Nanobody mutations against a DUF4440 domain-containing protein

The target was a DUF4440 domain-containing protein from Gammaproteobacteria: MDILIEQEVALHQPDVRHNKQEVARLVHPSFREVGKSGRSFDFDTIMEMMAEEKTSLGHIHSQDFEIIPLEPSTHLLLYRTAWIDKLGTKAHFTKRSSIWSFNGENWQLKYHQGTPCEEFELVT

The starting nanobody, numbered sequentially like the target, was: QVQLQESGGGLVQPGGSLRLSCAASGRIDSRDLMSWFRQAPGKEREFVAVAFGSGGGAFYADSVQGRFTVSRDDAKNTVYLQMNSLKPEDTAVYYCAIIIYRSARSSKNYWGQGTQVTVSA

Modelled complex:
């Protein structure tokens, strides 16, 4: 199941996010996300938003992955992230949950939600 | 390159059983997917079952749930399909399929050549 962690991390990367074919491979067409503001996003919306994102010199750091089987074909992924800017400043500490579902051929992301949280120590 | 060879097909009466095997020529990691598909004459190929590695269980198409059991032996790079209570509508060419994950961005699908299963009185 470490492939689900790798696919989650791949969706954080700018080159994947700007590639509609890669996003469509990894994300289920019925995808839903709730942002920190409480806004809901669907597949079409995140495809457009990702395609138009500006490239940043910072990056997302992720750690503390936990995979919880809900069904053999459906897994809940829990983890924590922080944004690290070009100067090494840490921000936007977030606890995240994702649901990955097997569609008969591939694992696809079906749900994502991040909730802001208190700062935590980054593991390098 | 991974090569797949199915075996165990044949002619069986309704209600009978068959066990299919699929041996892979390369090492199969627990993250890789080992699946069975089938294609009946004049129909599109359809998903039958997948065996997840490392105690991840299995997932089945509704049409075979409760009658078919998929399993894998990663040490032998082999996936099995035990087919019980066979019905005429199970008649098809059965294909083994494996998805090898090299990374989140690089996966490769491999297909066997198929084995015929015929369920007829």

None of these binders was made or assayed; all structures and effects on binding are predictions.

The first design combined R31E in CDR1 with G56S in CDR2. R31 had formed salt bridges with target D2 and E6 and rested against I3, while G56 grazed target P72. The design ranked level with the start, which remained the incumbent. E31 only brushed target M1, and S56 still grazed P72. Binder Y101 gained contact with target W107, and binder F47 lost target F102. The salt bridges appeared dispensable, unless other changes offset their loss.

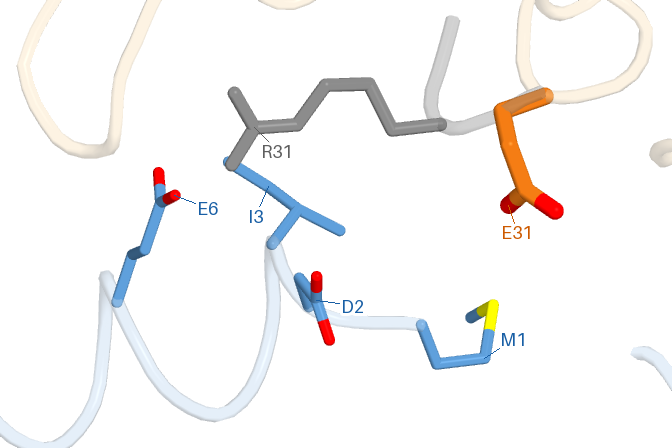
R31E near target M1, D2, I3 and E6, with the old side chain gray, the new one orange and target residues blue. In every panel, a dashed line is a polar contact in that particular model; the text counts only contacts that most of the models share.

R31Y, F59Y and Y101F came next. R31 had paired with the target's acidic D2 and E6, F59 in CDR2 lay against target S73, and Y101 in CDR3 against target I3. This combination ranked lower. Y31 settled against M1 and D2, Y59 added target F102, and F101 kept I3. These contacts did not explain the decline, and no single mutation could be blamed.

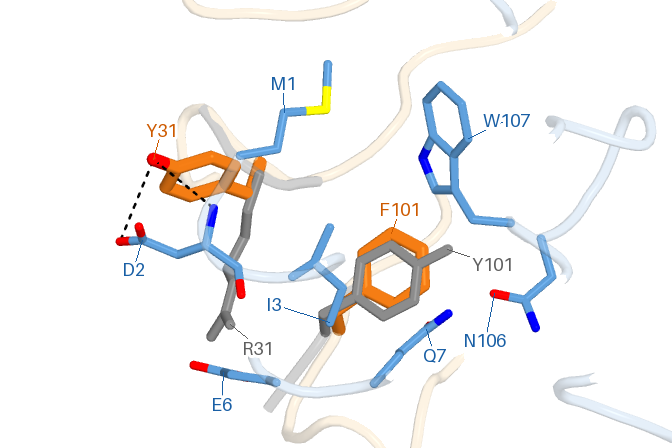
R31Y and Y101F with target M1, D2, I3, E6, Q7, N106 and W107.

G56R, F59I and Y101R replaced residues that touched target P72 (lightly), S73 and I3, respectively. Together they were expected to reduce affinity sharply. No reliable binding pose emerged. Exchanging two aromatic rings and adding two positive charges may have disrupted the packing.

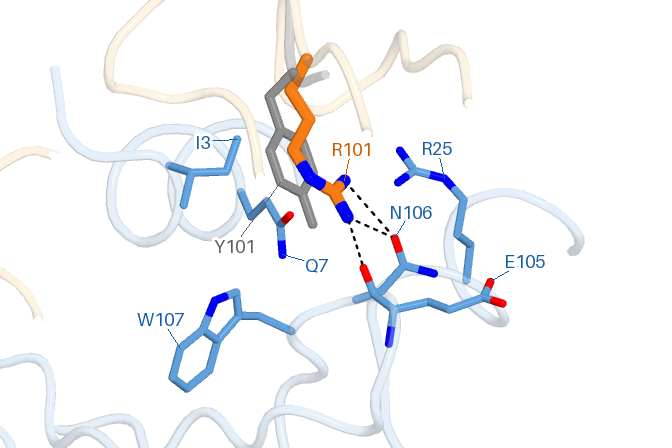
Y101R with target I3, Q7, R25, E105, N106 and W107.

S54G removed the side chain from a CDR2 residue that had no persistent contact with the target. It ranked higher and became the incumbent. G54 also stayed clear of the target, but binder F59 now reached target F102. Glycine permits backbone angles unfavorable to other residues, so it may have let the loop seat its aromatic side chains better.

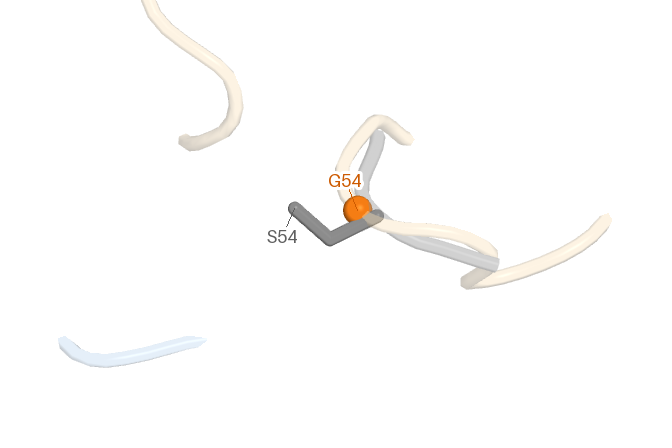
S54G, with no target residue near enough to show.

The next design reversed that mutation with G54S and added R102P and S107E in CDR3. Binder G54 and R102 had made no lasting contact, and S107 had skimmed target R25. The ranking fell far below the incumbent's, and the complex could not be modelled with confidence. Serine at 54 had been compatible with the starting pose, so suspicion fell on the other two: proline could have distorted CDR3, or glutamate could have been repelled by target E105.

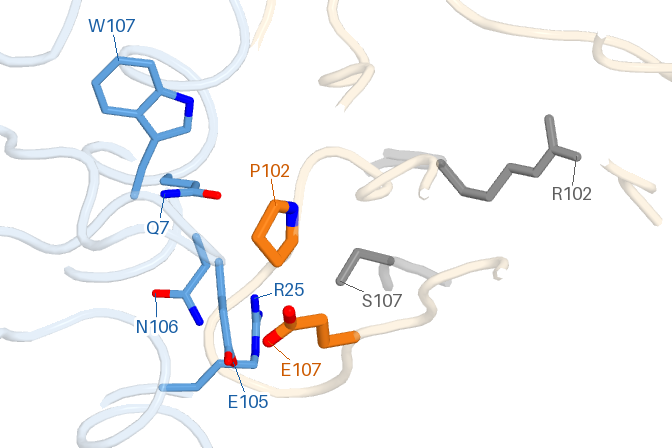
R102P and S107E overlaid on the earlier pose, with target Q7, R25, E105, N106 and W107.

D29L in CDR1 and R102L in CDR3 replaced two charged binder residues, neither in steady contact with the target. The pair was expected to enhance affinity, and both were carried forward alongside G54. Neither leucine engaged the target, and binder R105 lost its contact with target Q13. The contacts left the gain unexplained, though an effect on loop shape was possible.

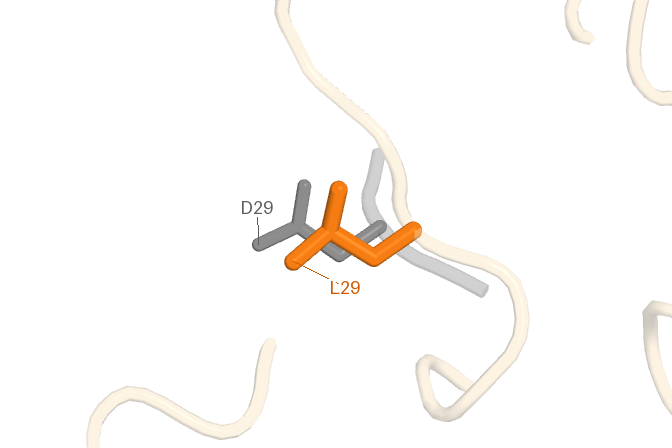
D29L, with no target residue within drawing range.

F52L altered the CDR2 ring that nestled among target P72, S73, F102 and W107. On its own, it ranked far lower. The model gave no dependable pose. Leucine is hydrophobic but smaller and not flat, so it probably could not fill the space between the target's proline and aromatic rings.

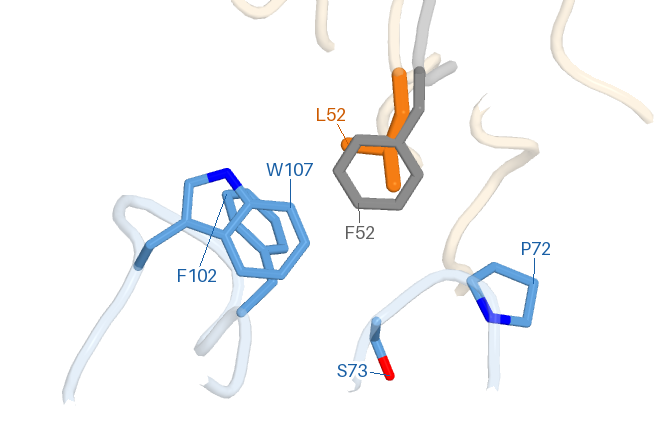
F52L among target P72, S73, F102 and W107.

R31S, G57R and A104K were tried together. R31 still bridged to target D2 and E6, and G57 lightly touched target P72. A104, in CDR3, sat against the target's helical E6 and Q7 and made a backbone hydrogen bond to R25. A large loss of affinity was predicted, and the binder's placement became uncertain. Long, charged side chains at 57 or 104 may have lacked room, although neither was tested alone.

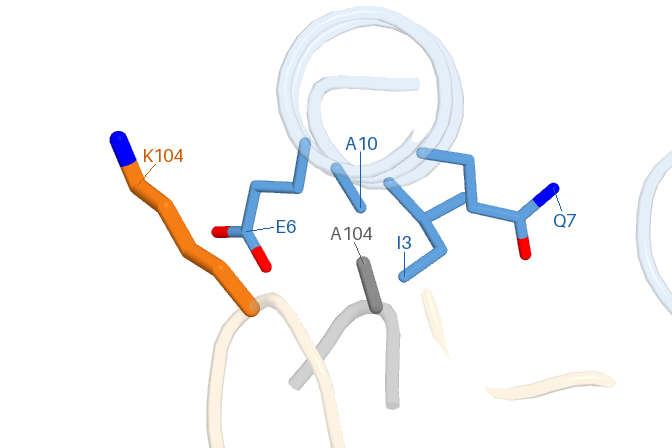
A104K superposed on the earlier pose, beside target I3, E6, Q7 and A10.

Another design paired F52L with Y101L, replacing the ring at the target's P72, S73, F102 and W107 patch and the ring against target I3. It ranked well below the incumbent, with no trustworthy pose. Because F52L had done as much alone, the result said little about leucine at 101.

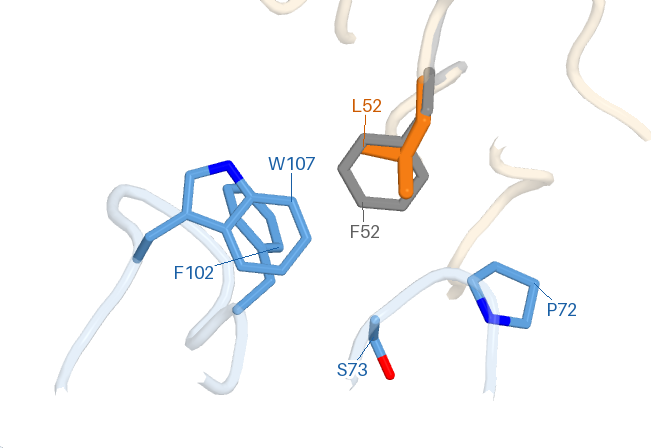
F52L placed on the earlier pose, with target P72, S73, F102 and W107.

R31A, I100V and S107R followed. R31 held its salt bridges to target D2 and E6 and its contact with I3, whereas CDR3 residues I100 and S107 had no stable contacts in the incumbent. This design ranked higher and took over with all three mutations. A31 and V100 made no steady contact, and binder F47 lost target F102, but binder R107 formed a hydrogen bond to the backbone of target E105. That bond was a plausible source of the gain, though the mutations were not separated here. The R31 salt bridges again seemed unnecessary.

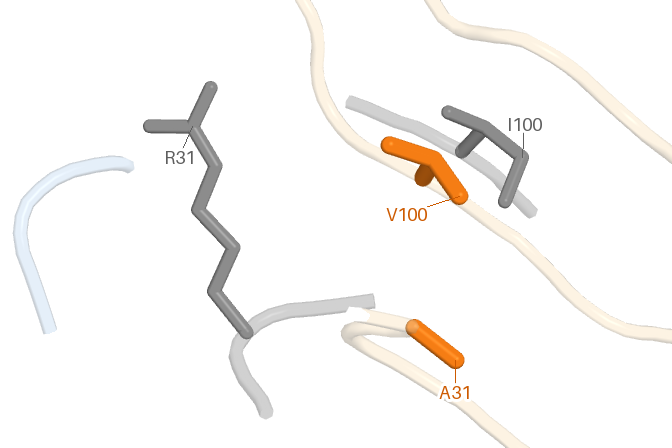
R31A and I100V, with the old binder laid onto the new pose and no target residue close enough to draw.

A104N and R107Y both changed CDR3. In the incumbent, A104 fitted against target E6 and Q7 and made backbone hydrogen bonds to E6 and R25, while R107 bonded to the target's E105 backbone. The mutations were expected to reduce affinity greatly. N104 retained only the bond to E6, Y107 merely brushed target N106, and binder R105 came away from target V16. The larger residue at 104 may have displaced the loop just as its attachment at 107 was removed.

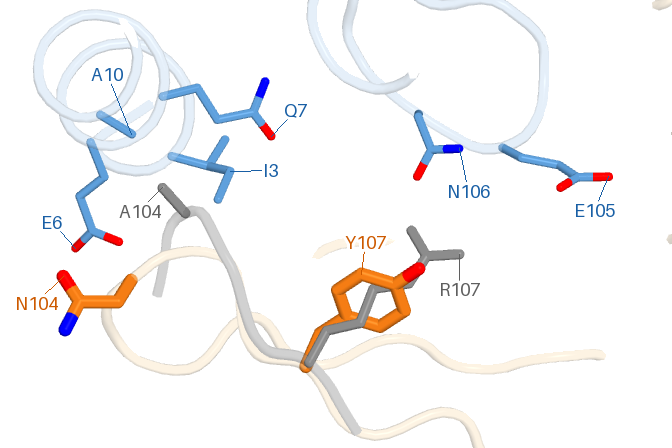
A104N and R107Y with target I3, E6, Q7, A10, E105 and N106.

Y101P put proline in place of the tyrosine lying against target I3. The design dropped far down the ranking. P101 still touched I3, but binder F52 lost target S73. Contact with I3 was evidently not enough; the loss of the broad ring, or proline's constraint on the backbone, may have shifted the binder.

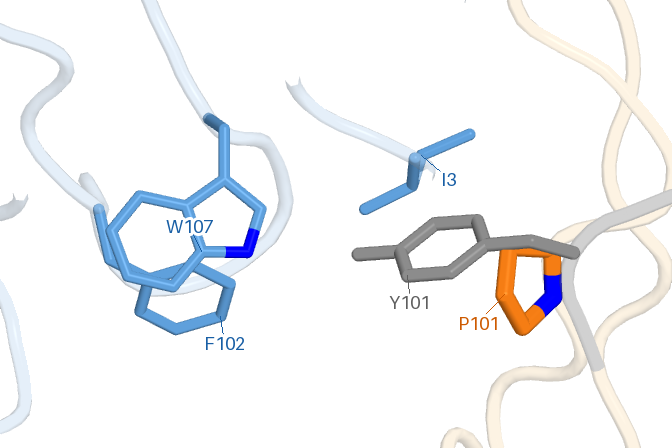
Y101P with target I3, F102 and W107.

F52R and A104N changed the ring in the target's P72, S73, F102 and W107 patch and the alanine beside target E6, Q7 and R25. Predicted affinity was much reduced, and no convincing pose was found. A charge in that largely nonpolar patch was probably costly, and asparagine may have added crowding.

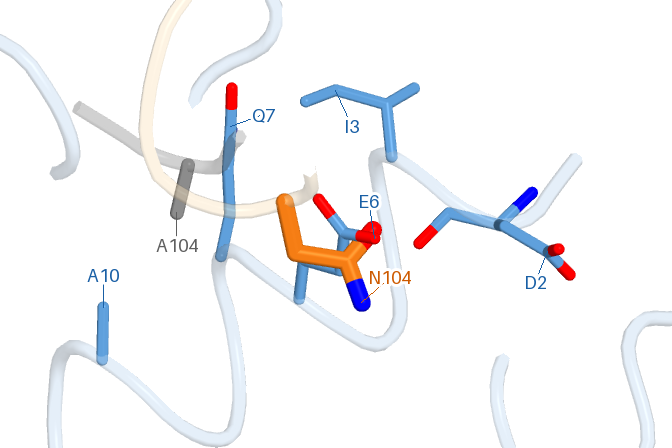
A104N overlaid on the earlier pose, with target D2, I3, E6, Q7 and A10.

R107V replaced only the arginine that bonded to the backbone of target E105. It ranked lower. V107 made no sustained contact, and although binder Y101 picked up target W107, that did not compensate. Valine's short, nonpolar side chain cannot donate a hydrogen bond, so the result supported a real contribution from arginine in the model.

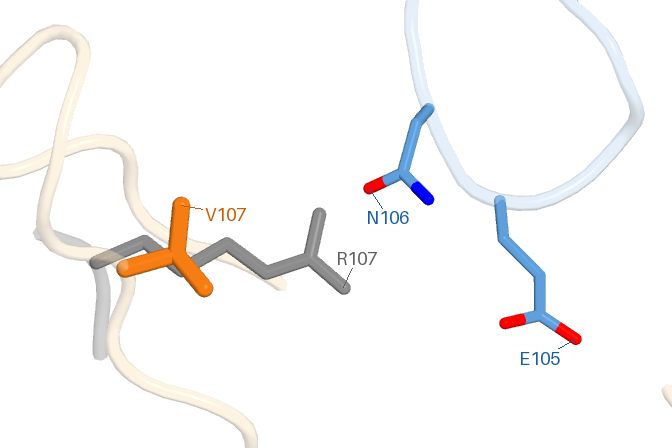
R107V beside target E105 and N106.

Y101R, this time alone, replaced the ring resting on target I3. It was expected to reduce affinity severely, and the pose was no longer well defined. A flexible, charged side chain probably suited that hydrophobic contact poorly. This mutation could by itself have accounted for the earlier result with G56R and F59I.

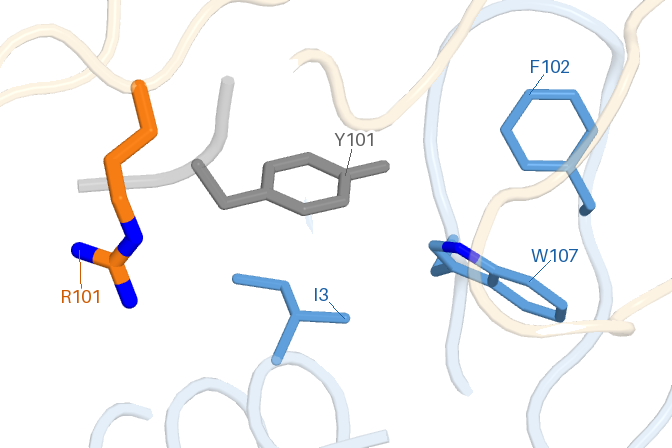
Y101R superposed on the earlier pose, with target I3, F102 and W107.

The best design overall carried D29L, R31A, S54G, I100V, R102L and S107R. It ranked far higher than the start and had a confidently predicted interface. Its sequence was: QVQLQESGGGLVQPGGSLRLSCAASGRILSADLMSWFRQAPGKEREFVAVAFGGGGGAFYADSVQGRFTVSRDDAKNTVYLQMNSLKPEDTAVYYCAIIVYLSARSRKNYWGQGTQVTVSA

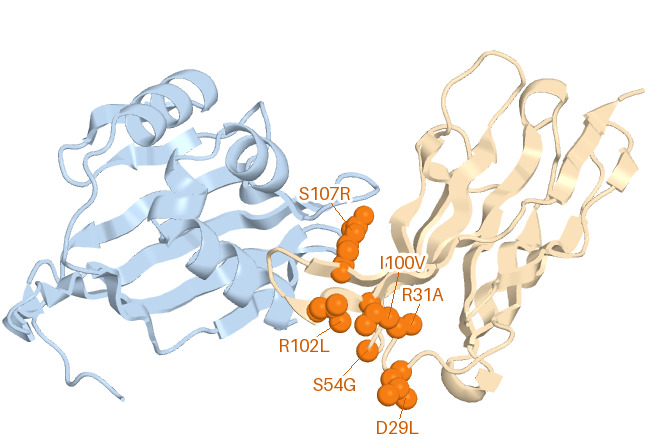
The final complex, with the target pale blue, the binder pale orange and side chains that differ from the start as orange spheres.

The predictions favored a hydrophobic cluster around target F102. Binder F52 lay among target P72, S73, F102 and W107, supported by binder L33, V50 and F59, while framework F37 and F47 rested on target E105 and G104, respectively. In CDR3, they favored tyrosine at 101 against target I3, a small alanine at 104 bonding through the backbone to target E6 and R25, and arginine at 107 reaching the target's E105 backbone. Binder R105 paired with target D15 and lay against V16, but was never varied. Glycine was preferred to serine at binder position 54, and position 31 did not need a salt bridge.

The clearest mutations to avoid, on these predictions, were leucine at binder position 52, proline or arginine at 101, and valine at 107. Arginine at 52 and larger residues at 104 also fared badly, though they were only tried alongside other mutations.